# Fitting antibody loops to a DinI family protein

A tryptophan on one helix of the target, a DinI family protein from Enterobacterales, sits where the heavy and light chains of an antibody Fv both reach it. The mutants below probe the surface around it. All structures and outcomes here come from computer predictions assessed at the interface, not from measurements.

Target sequence: MRVEVLFDKQAKVSQPVMAALANELQKKISPQFPNARFRVASSSSTLLQVTGTKDETEYQSIQSIIQEIWEDDSWVPVN

Starting Fv: VH: QVQLVQSGAEVKKPGASVKVSCKASGYTVTDYPMHWVRQAPGQGLEWMGYIYPDDGDANYHQNFKDRVTMTRDTSISTAYMELSRLRSDDTAVYYCARGATEKPDTGTMAPWGQGTTVTVSS VL: DIVMSQSPSSLSASVGDRVTITCKSSQSYSGERFVLVPIAWYQQKPGKSPKLLIYWAVFRLSGVPDRFSGSGSGTDFTLTISSLQPEDFATYYCQQGSGGVTFGQGTKLEIK

Modelled complex:
Amino acid sequence: MRVEVLFDKQAKVSQPVMAALANELQKKISPQFPNARFRVASSSSTLLQVTGTKDETEYQSIQSIIQEIWEDDSWVPVN
Amino acid sequence: QVQLVQSGAEVKKPGASVKVSCKASGYTVTDYPMHWVRQAPGQGLEWMGYIYPDDGDANYHQNFKDRVTMTRDTSISTAYMELSRLRSDDTAVYYCARGATEKPDTGTMAPWGQGTTVTVSS
Amino acid sequence: DIVMSQSPSSLSASVGDRVTITCKSSQSYSGERFVLVPIAWYQQKPGKSPKLLIYWAVFRLSGVPDRFSGSGSGTDFTLTISSLQPEDFATYYCQQGSGGVTFGQGTKLEIK
Repeated sequence: MRVEVLFDKQAKVSQPVMAALANELQKKISPQFPNARFRVASSSSTLLQVTGTKDETEYQSIQSIIQEIWEDDSWVPVN
Repeated sequence: QVQLVQSGAEVKKPGASVKVSCKASGYTVTDYPMHWVRQAPGQGLEWMGYIYPDDGDANYHQNFKDRVTMTRDTSISTAYMELSRLRSDDTAVYYCARGATEKPDTGTMAPWGQGTTVTVSS
Repeated sequence: DIVMSQSPSSLSASVGDRVTITCKSSQSYSGERFVLVPIAWYQQKPGKSPKLLIYWAVFRLSGVPDRFSGSGSGTDFTLTISSLQPEDFATYYCQQGSGGVTFGQGTKLEIK
């Protein structure tokens, strides 16, 4: 399983924020999916993709974790 | 309680400028981008740009880049949008809107200010 | 600019109906089997500011009733209201958030 978060280059997301997001994804997802790999990078558009899931149930588990990460500001680095 | 309160309605002549204020309360203003969105009468929403209040970095939509300036005064938790060389088709309600989260996805907006009506007429 | 095209422009429906509003993006958010895209949905009542309902195309904001759901991938995104309530009559906007913000032109939902 692979989780990638891509940010549009025009959003100018800092390396500390991208590193913190990658760490938070790993922290929250790896307990249930220990072989998952994570990538956070800049690209031509913003999106998040998950590949190598077994079924829809596995994807919905990942979605729930991602929403928890997005609604929790405590892991975001101070400017 | 996160709240955005905007300055009052304005009536302007063509060629003038308008500066709309947006006072933020209930959160750390430097942690979130502030967007500006306008809505002409009977029309849809039009994004104008955003400012990140900590360093004043702003990103303007190409249609407004030559006429809009977004600023802030963090000591009073207030963002400003100034539109110059006004035309009659700039008549609209102007909203400030905070980025919904501190996360890099700054495109989603919550909450919104109450709106400021700007009327441009001769 | 990424263009967001909403349909229909207006819709009449009755309380209790299932309503679907569609938004098409000029940019494809293509990916593998499962993709979250920077698409949001807003509700606006006359004389009021827009309210955020859905973000990342599928995440319902806390406090939004569970009759609202978002779905879609690629270029096609939908907002569904599973059982329409009297307070749901409003204008709905989709929004993309990649490299800037673009709104759809809106869908006015009226009581029949």

Numbering runs sequentially along each chain, with no antibody scheme. Binder residues are marked heavy-chain or light-chain. Each mutant is built on and compared with the working design, the best one so far.

## The target helix and the loop beyond it

Is light-chain F59->N a neutral change for binding? No, it is predicted to be highly detrimental. The CDR-L2 phenylalanine lies against Q63, I66 and Q67 on the target helix. Small, polar asparagine probably cannot cover that patch, though the mutant's placement is too uncertain to read its contacts.

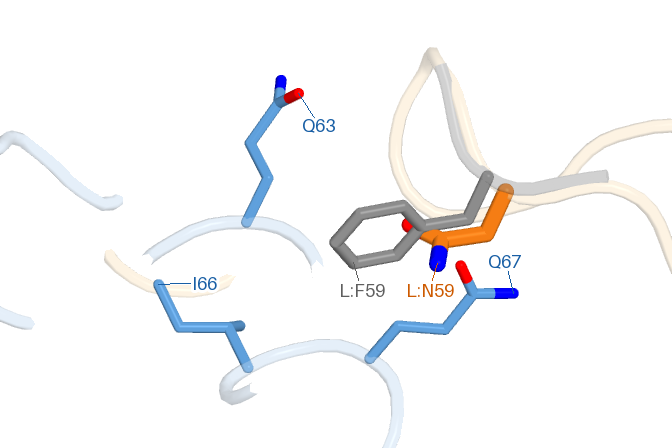
Light-chain F59->N overlaid on the working design's pose, with the old side chain gray, the new one orange and target Q63, I66 and Q67 blue. Each close-up shows one of several predicted models, with close polar atoms joined by dashes; only those that persist from model to model count as bonds in the text.

In which direction does heavy-chain E102->K push predicted binding? Sharply upward, and it enters the working design. The CDR-H3 glutamate holds a negative charge close to target D73. Lysine keeps the packing against target D73 and V76 and adds a backbone hydrogen bond to D73. Relief of charge repulsion is the likely reason for the gain.

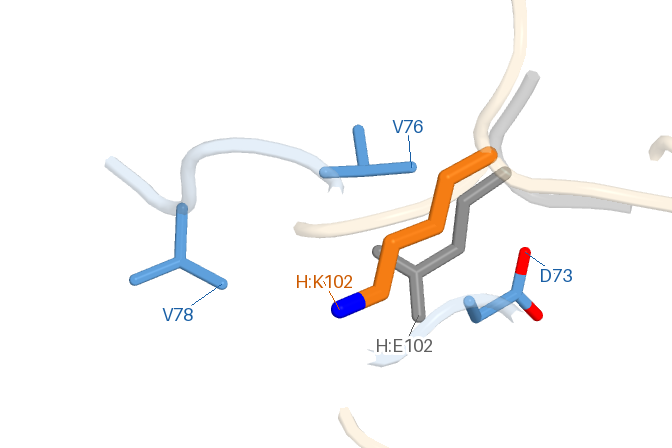
Heavy-chain E102->K beside target D73, V76 and V78.

## The target strand and the tryptophan's surroundings

Does light-chain L36->M weaken or strengthen the modelled association? It does neither, so leucine stays. Both residues pair their CDR-L1 backbone with target L48 and rest against target L48, Q63 and I66. One medium-sized hydrophobic side chain seems to serve as well as the other.

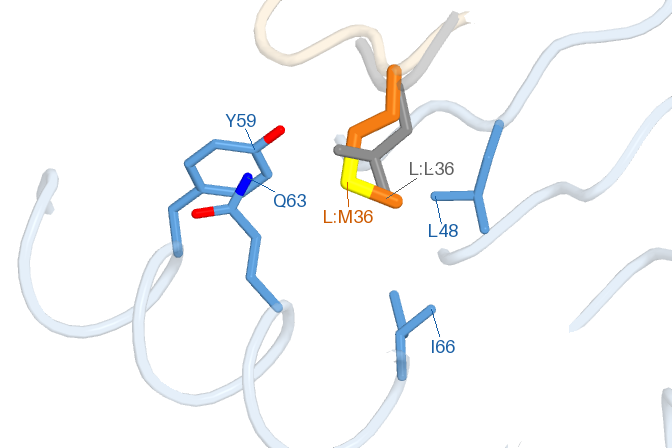
Light-chain L36->M among target L48, Y59, Q63 and I66.

Is light-chain F34->P neutral for predicted binding? Yes, and the working design keeps phenylalanine. Proline preserves the backbone hydrogen bond with target V50 and the contact with target Y59. It also packs against V50, which may offset small losses elsewhere, such as the contact between light-chain L36 and target I66.

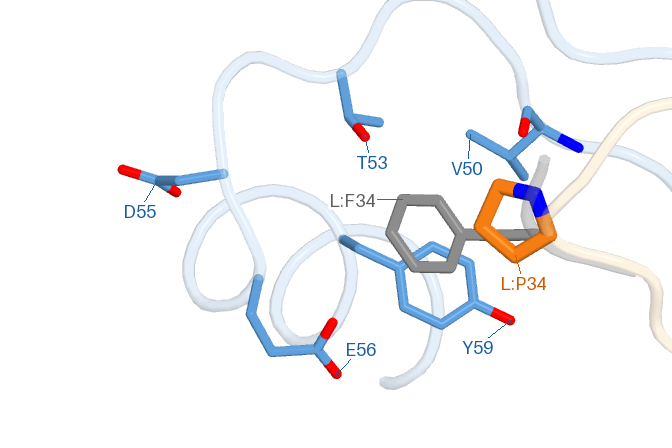
Light-chain F34->P near target V50, E56 and Y59.

Which way does heavy-chain D105->E move computed binding? Steeply downward. The aspartate sits against target W70, the central tryptophan. Glutamate has the same charge, so its extra length may be the trouble, but the mutant yields no reliable pose to confirm that.

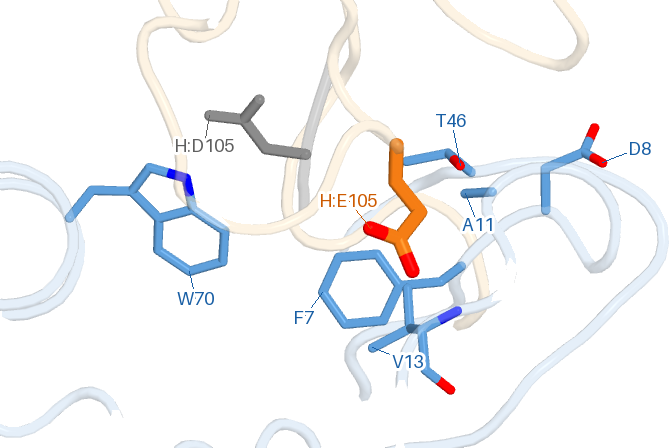
Heavy-chain D105->E overlaid on the working design's pose, near target F7, D8 and W70.

Does light-chain F34->I loosen or tighten the predicted association? It loosens it. Isoleucine only grazes target L48, Q49 and Y59, and the backbone bond with target V50 passes to light-chain R33. Light-chain V35 now pairs with target L48, suggesting that the branched side chain makes the loop slip along the strand.

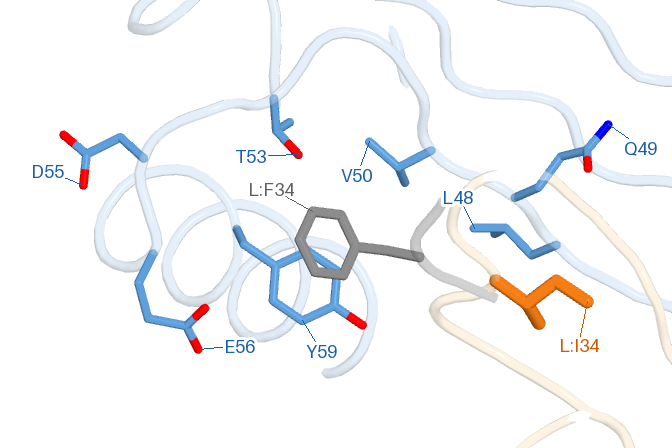
Light-chain F34->I with target L48, Q49, V50 and Y59.

Is heavy-chain P104->I a neutral mutation? No, it is predicted to be beneficial, and it is carried forward. Proline touches a hydrophobic cluster of target F7, V13 and V17. Isoleucine keeps those contacts and also reaches target W75, probably filling the space better. Elsewhere, heavy-chain Y52 packs against target K12 and heavy-chain D55 forms a salt bridge with it, although heavy-chain K102 loses its bond to target D73.

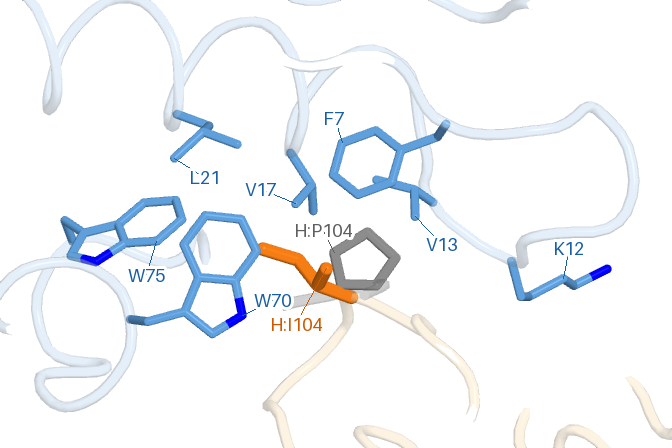
Heavy-chain P104->I among target F7, V13, V17 and W75.

## Across the light-chain loops

Where does light-chain S30->I push predicted binding? Nowhere; it stays put, and serine remains. Neither residue makes a lasting contact with the target here, so the added hydrophobic surface appears to go unused.

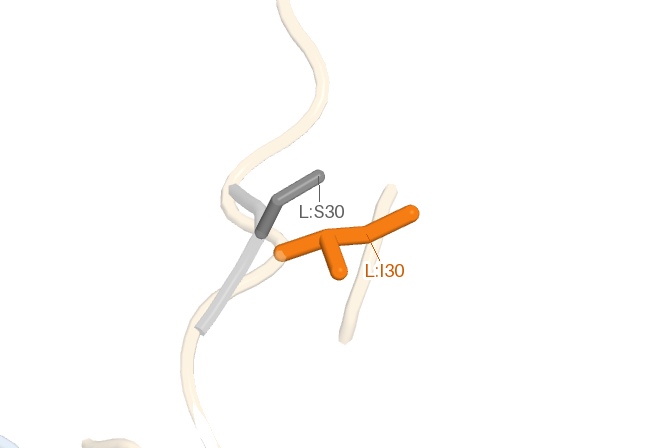
Light-chain S30->I, with no target residue near enough to draw.

Does light-chain S98->N weaken or strengthen the computed association? It strengthens it, and joins the working design. This CDR-L3 position keeps its hydrogen bond to the backbone of target T46, while the larger asparagine also packs against target S45 and T46. New CDR-L1 contacts may contribute, including a hydrogen bond from light-chain S30 to target Q49.

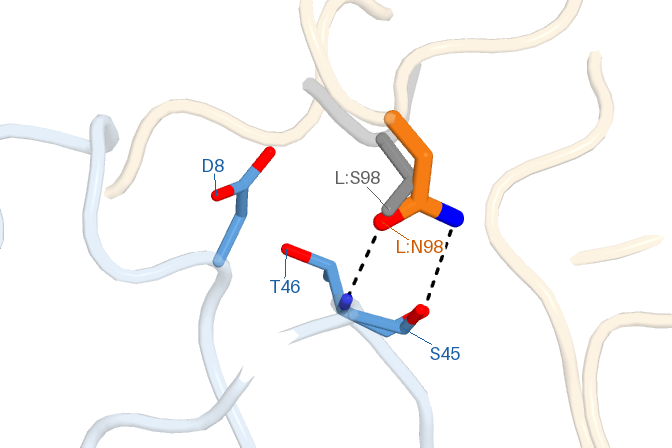
Light-chain S98->N beside target D8, S45 and T46.

Is light-chain F59->T neutral as far as binding goes? No, the prediction is far worse. Threonine still touches target Q67 but gives up Q63 and I66. A short side chain apparently cannot span neighboring helical turns as the flat ring does.

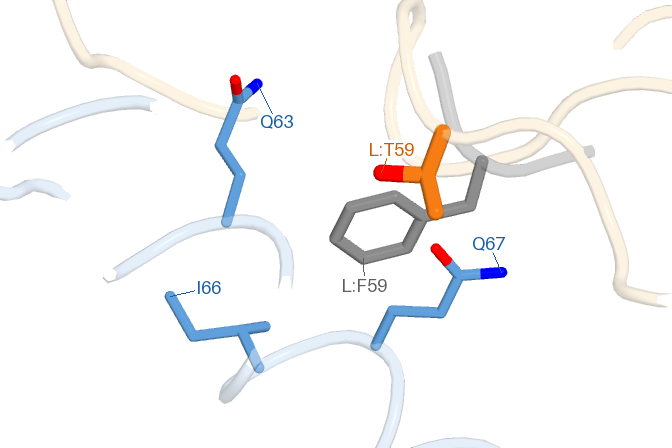
Light-chain F59->T facing target Q63, I66 and Q67.

In which direction does light-chain G99->Y shift modelled binding? It stays about level, so glycine is retained. A backbone hydrogen bond to target D8 gives way to packing against target Q10, in what looks like an even trade.

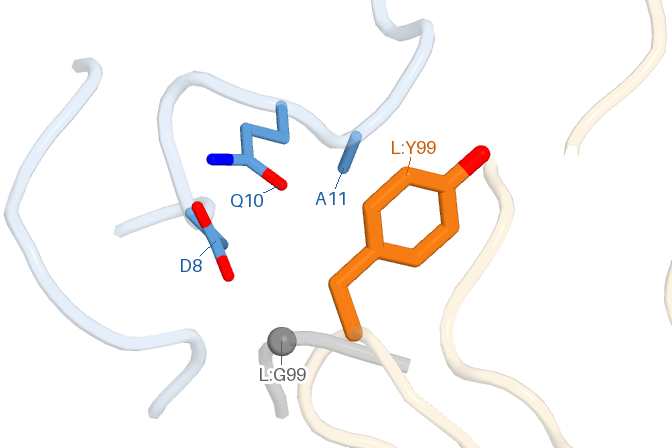
Light-chain G99->Y near target D8, Q10 and A11.

## The CDR-H3 and CDR-L1 flanks

Does heavy-chain K102->Y weaken or strengthen the predicted association? It weakens it. Tyrosine lies against target D73 and V76 just as lysine does, so packing alone does not explain the drop. Losing a positive charge near the acidic D73 is a plausible cause.

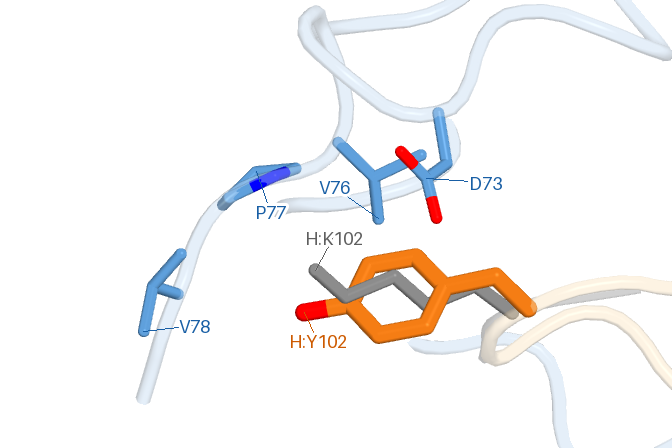
Heavy-chain K102->Y beside target D73, V76, P77 and V78.

Is light-chain V35->I a neutral swap? No, it is expected to hurt binding. Valine contacts target L47 and Q49, and its backbone hydrogen-bonds to target Y59. Isoleucine keeps only the L47 contact, and light-chain S30 loses its bond to target Q49. One extra carbon may be enough to unseat the loop.

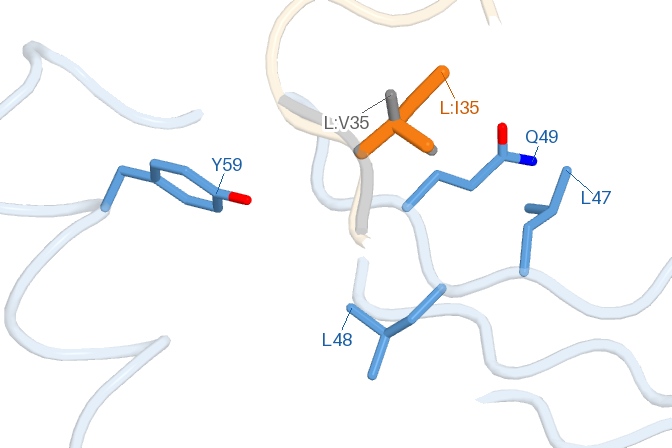
Light-chain V35->I with target L47, L48, Q49 and Y59.

Which way does light-chain P38->D push computed binding? Neither way, and proline stays. Both residues rest against target T46, whose small, polar side chain seems to tolerate a charged neighbor.

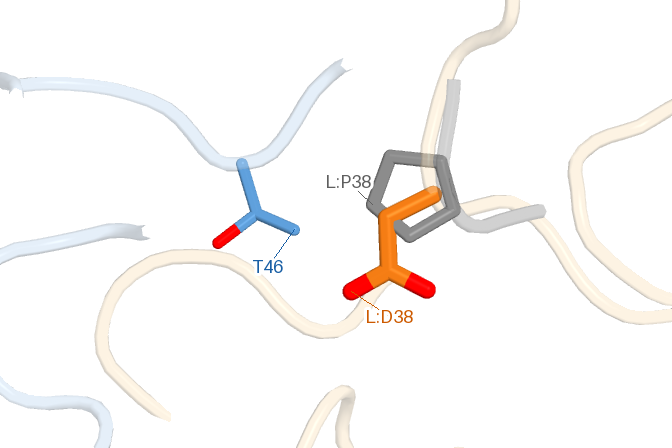
Light-chain P38->D next to target T46.

Does heavy-chain K102->D strengthen or weaken the modelled association? It weakens it greatly. Aspartate keeps the contact with target V76 but stops packing against target D73 and puts a like charge near it. Heavy-chain I104 also loses touch with target V13. Both acidic residues fare far worse here than lysine, which supports repulsion as the explanation.

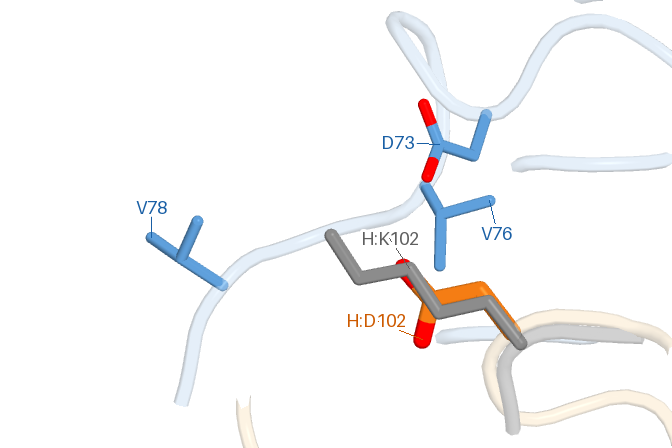
Heavy-chain K102->D beside target D73, V76 and V78.

## The light-chain aromatic rings

Is light-chain F34->I neutral in the current working design? No, it is predicted to be very detrimental. Phenylalanine now touches target V50, T53, K54, D55, E56 and Y59. Isoleucine retains the backbone bond with V50 but packs only against Y59, and light-chain V35 comes away from target L47 and Q49. Since proline is tolerated in the earlier design, isoleucine's branched shape may matter as well as the missing ring.

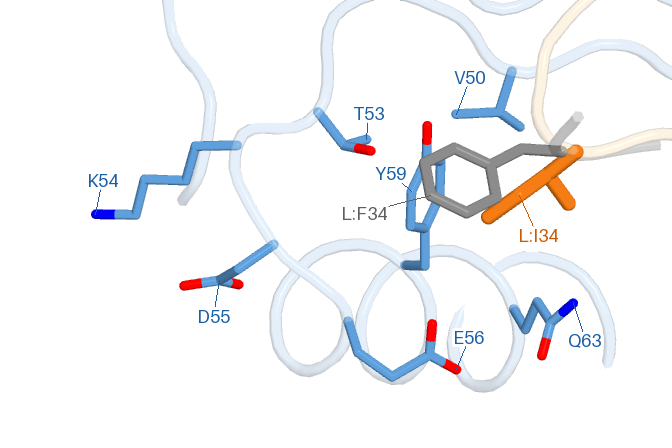
Light-chain F34->I among target V50, T53, K54, D55, E56 and Y59.

In which direction does light-chain F59->A push predicted binding? Far downward. Like threonine, alanine keeps target Q67 and loses Q63 and I66. Being nonpolar does not seem to be enough without the size to cover this face of the helix.

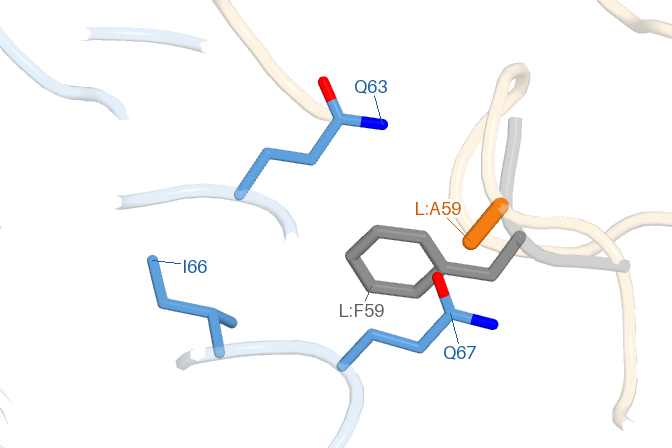
Light-chain F59->A facing target Q63, I66 and Q67.

## The whole interface

The best design overall carries heavy-chain E102->K/P104->I and light-chain S98->N. It ranks far above the start in predicted binding, and its interface is modelled with confidence.

Final Fv: VH: QVQLVQSGAEVKKPGASVKVSCKASGYTVTDYPMHWVRQAPGQGLEWMGYIYPDDGDANYHQNFKDRVTMTRDTSISTAYMELSRLRSDDTAVYYCARGATKKIDTGTMAPWGQGTTVTVSS VL: DIVMSQSPSSLSASVGDRVTITCKSSQSYSGERFVLVPIAWYQQKPGKSPKLLIYWAVFRLSGVPDRFSGSGSGTDFTLTISSLQPEDFATYYCQQGNGGVTFGQGTKLEIK

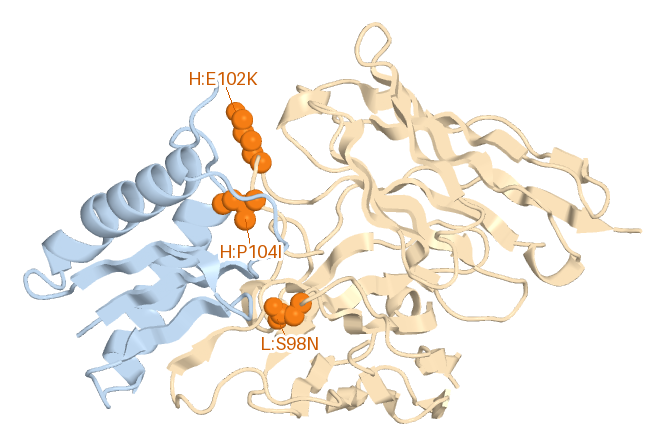
The final complex, with the target pale blue, the binder pale orange and side chains that differ from the start as orange spheres.

In CDR-H3, the predictions favor lysine at heavy-chain 102 beside target D73, isoleucine at heavy-chain 104 in the hydrophobic cluster, and aspartate over glutamate at heavy-chain 105. Across the site, they favor a broad aromatic ring at light-chain 59 against the helix and asparagine at light-chain 98 against target S45 and T46. Light-chain Y55 and W56 also contact target W70, though no mutant tests them.

Along the strand, the predictions favor keeping light-chain F34, V35 and L36 seated, with backbone pairing to target V50 and L48. Methionine is tolerated at light-chain 36, as are the mutations tried at light-chain 30, 38 and 99. The changes they disfavor are a negative charge or tyrosine at heavy-chain 102, a small residue at light-chain 59, and isoleucine at light-chain 34 or 35.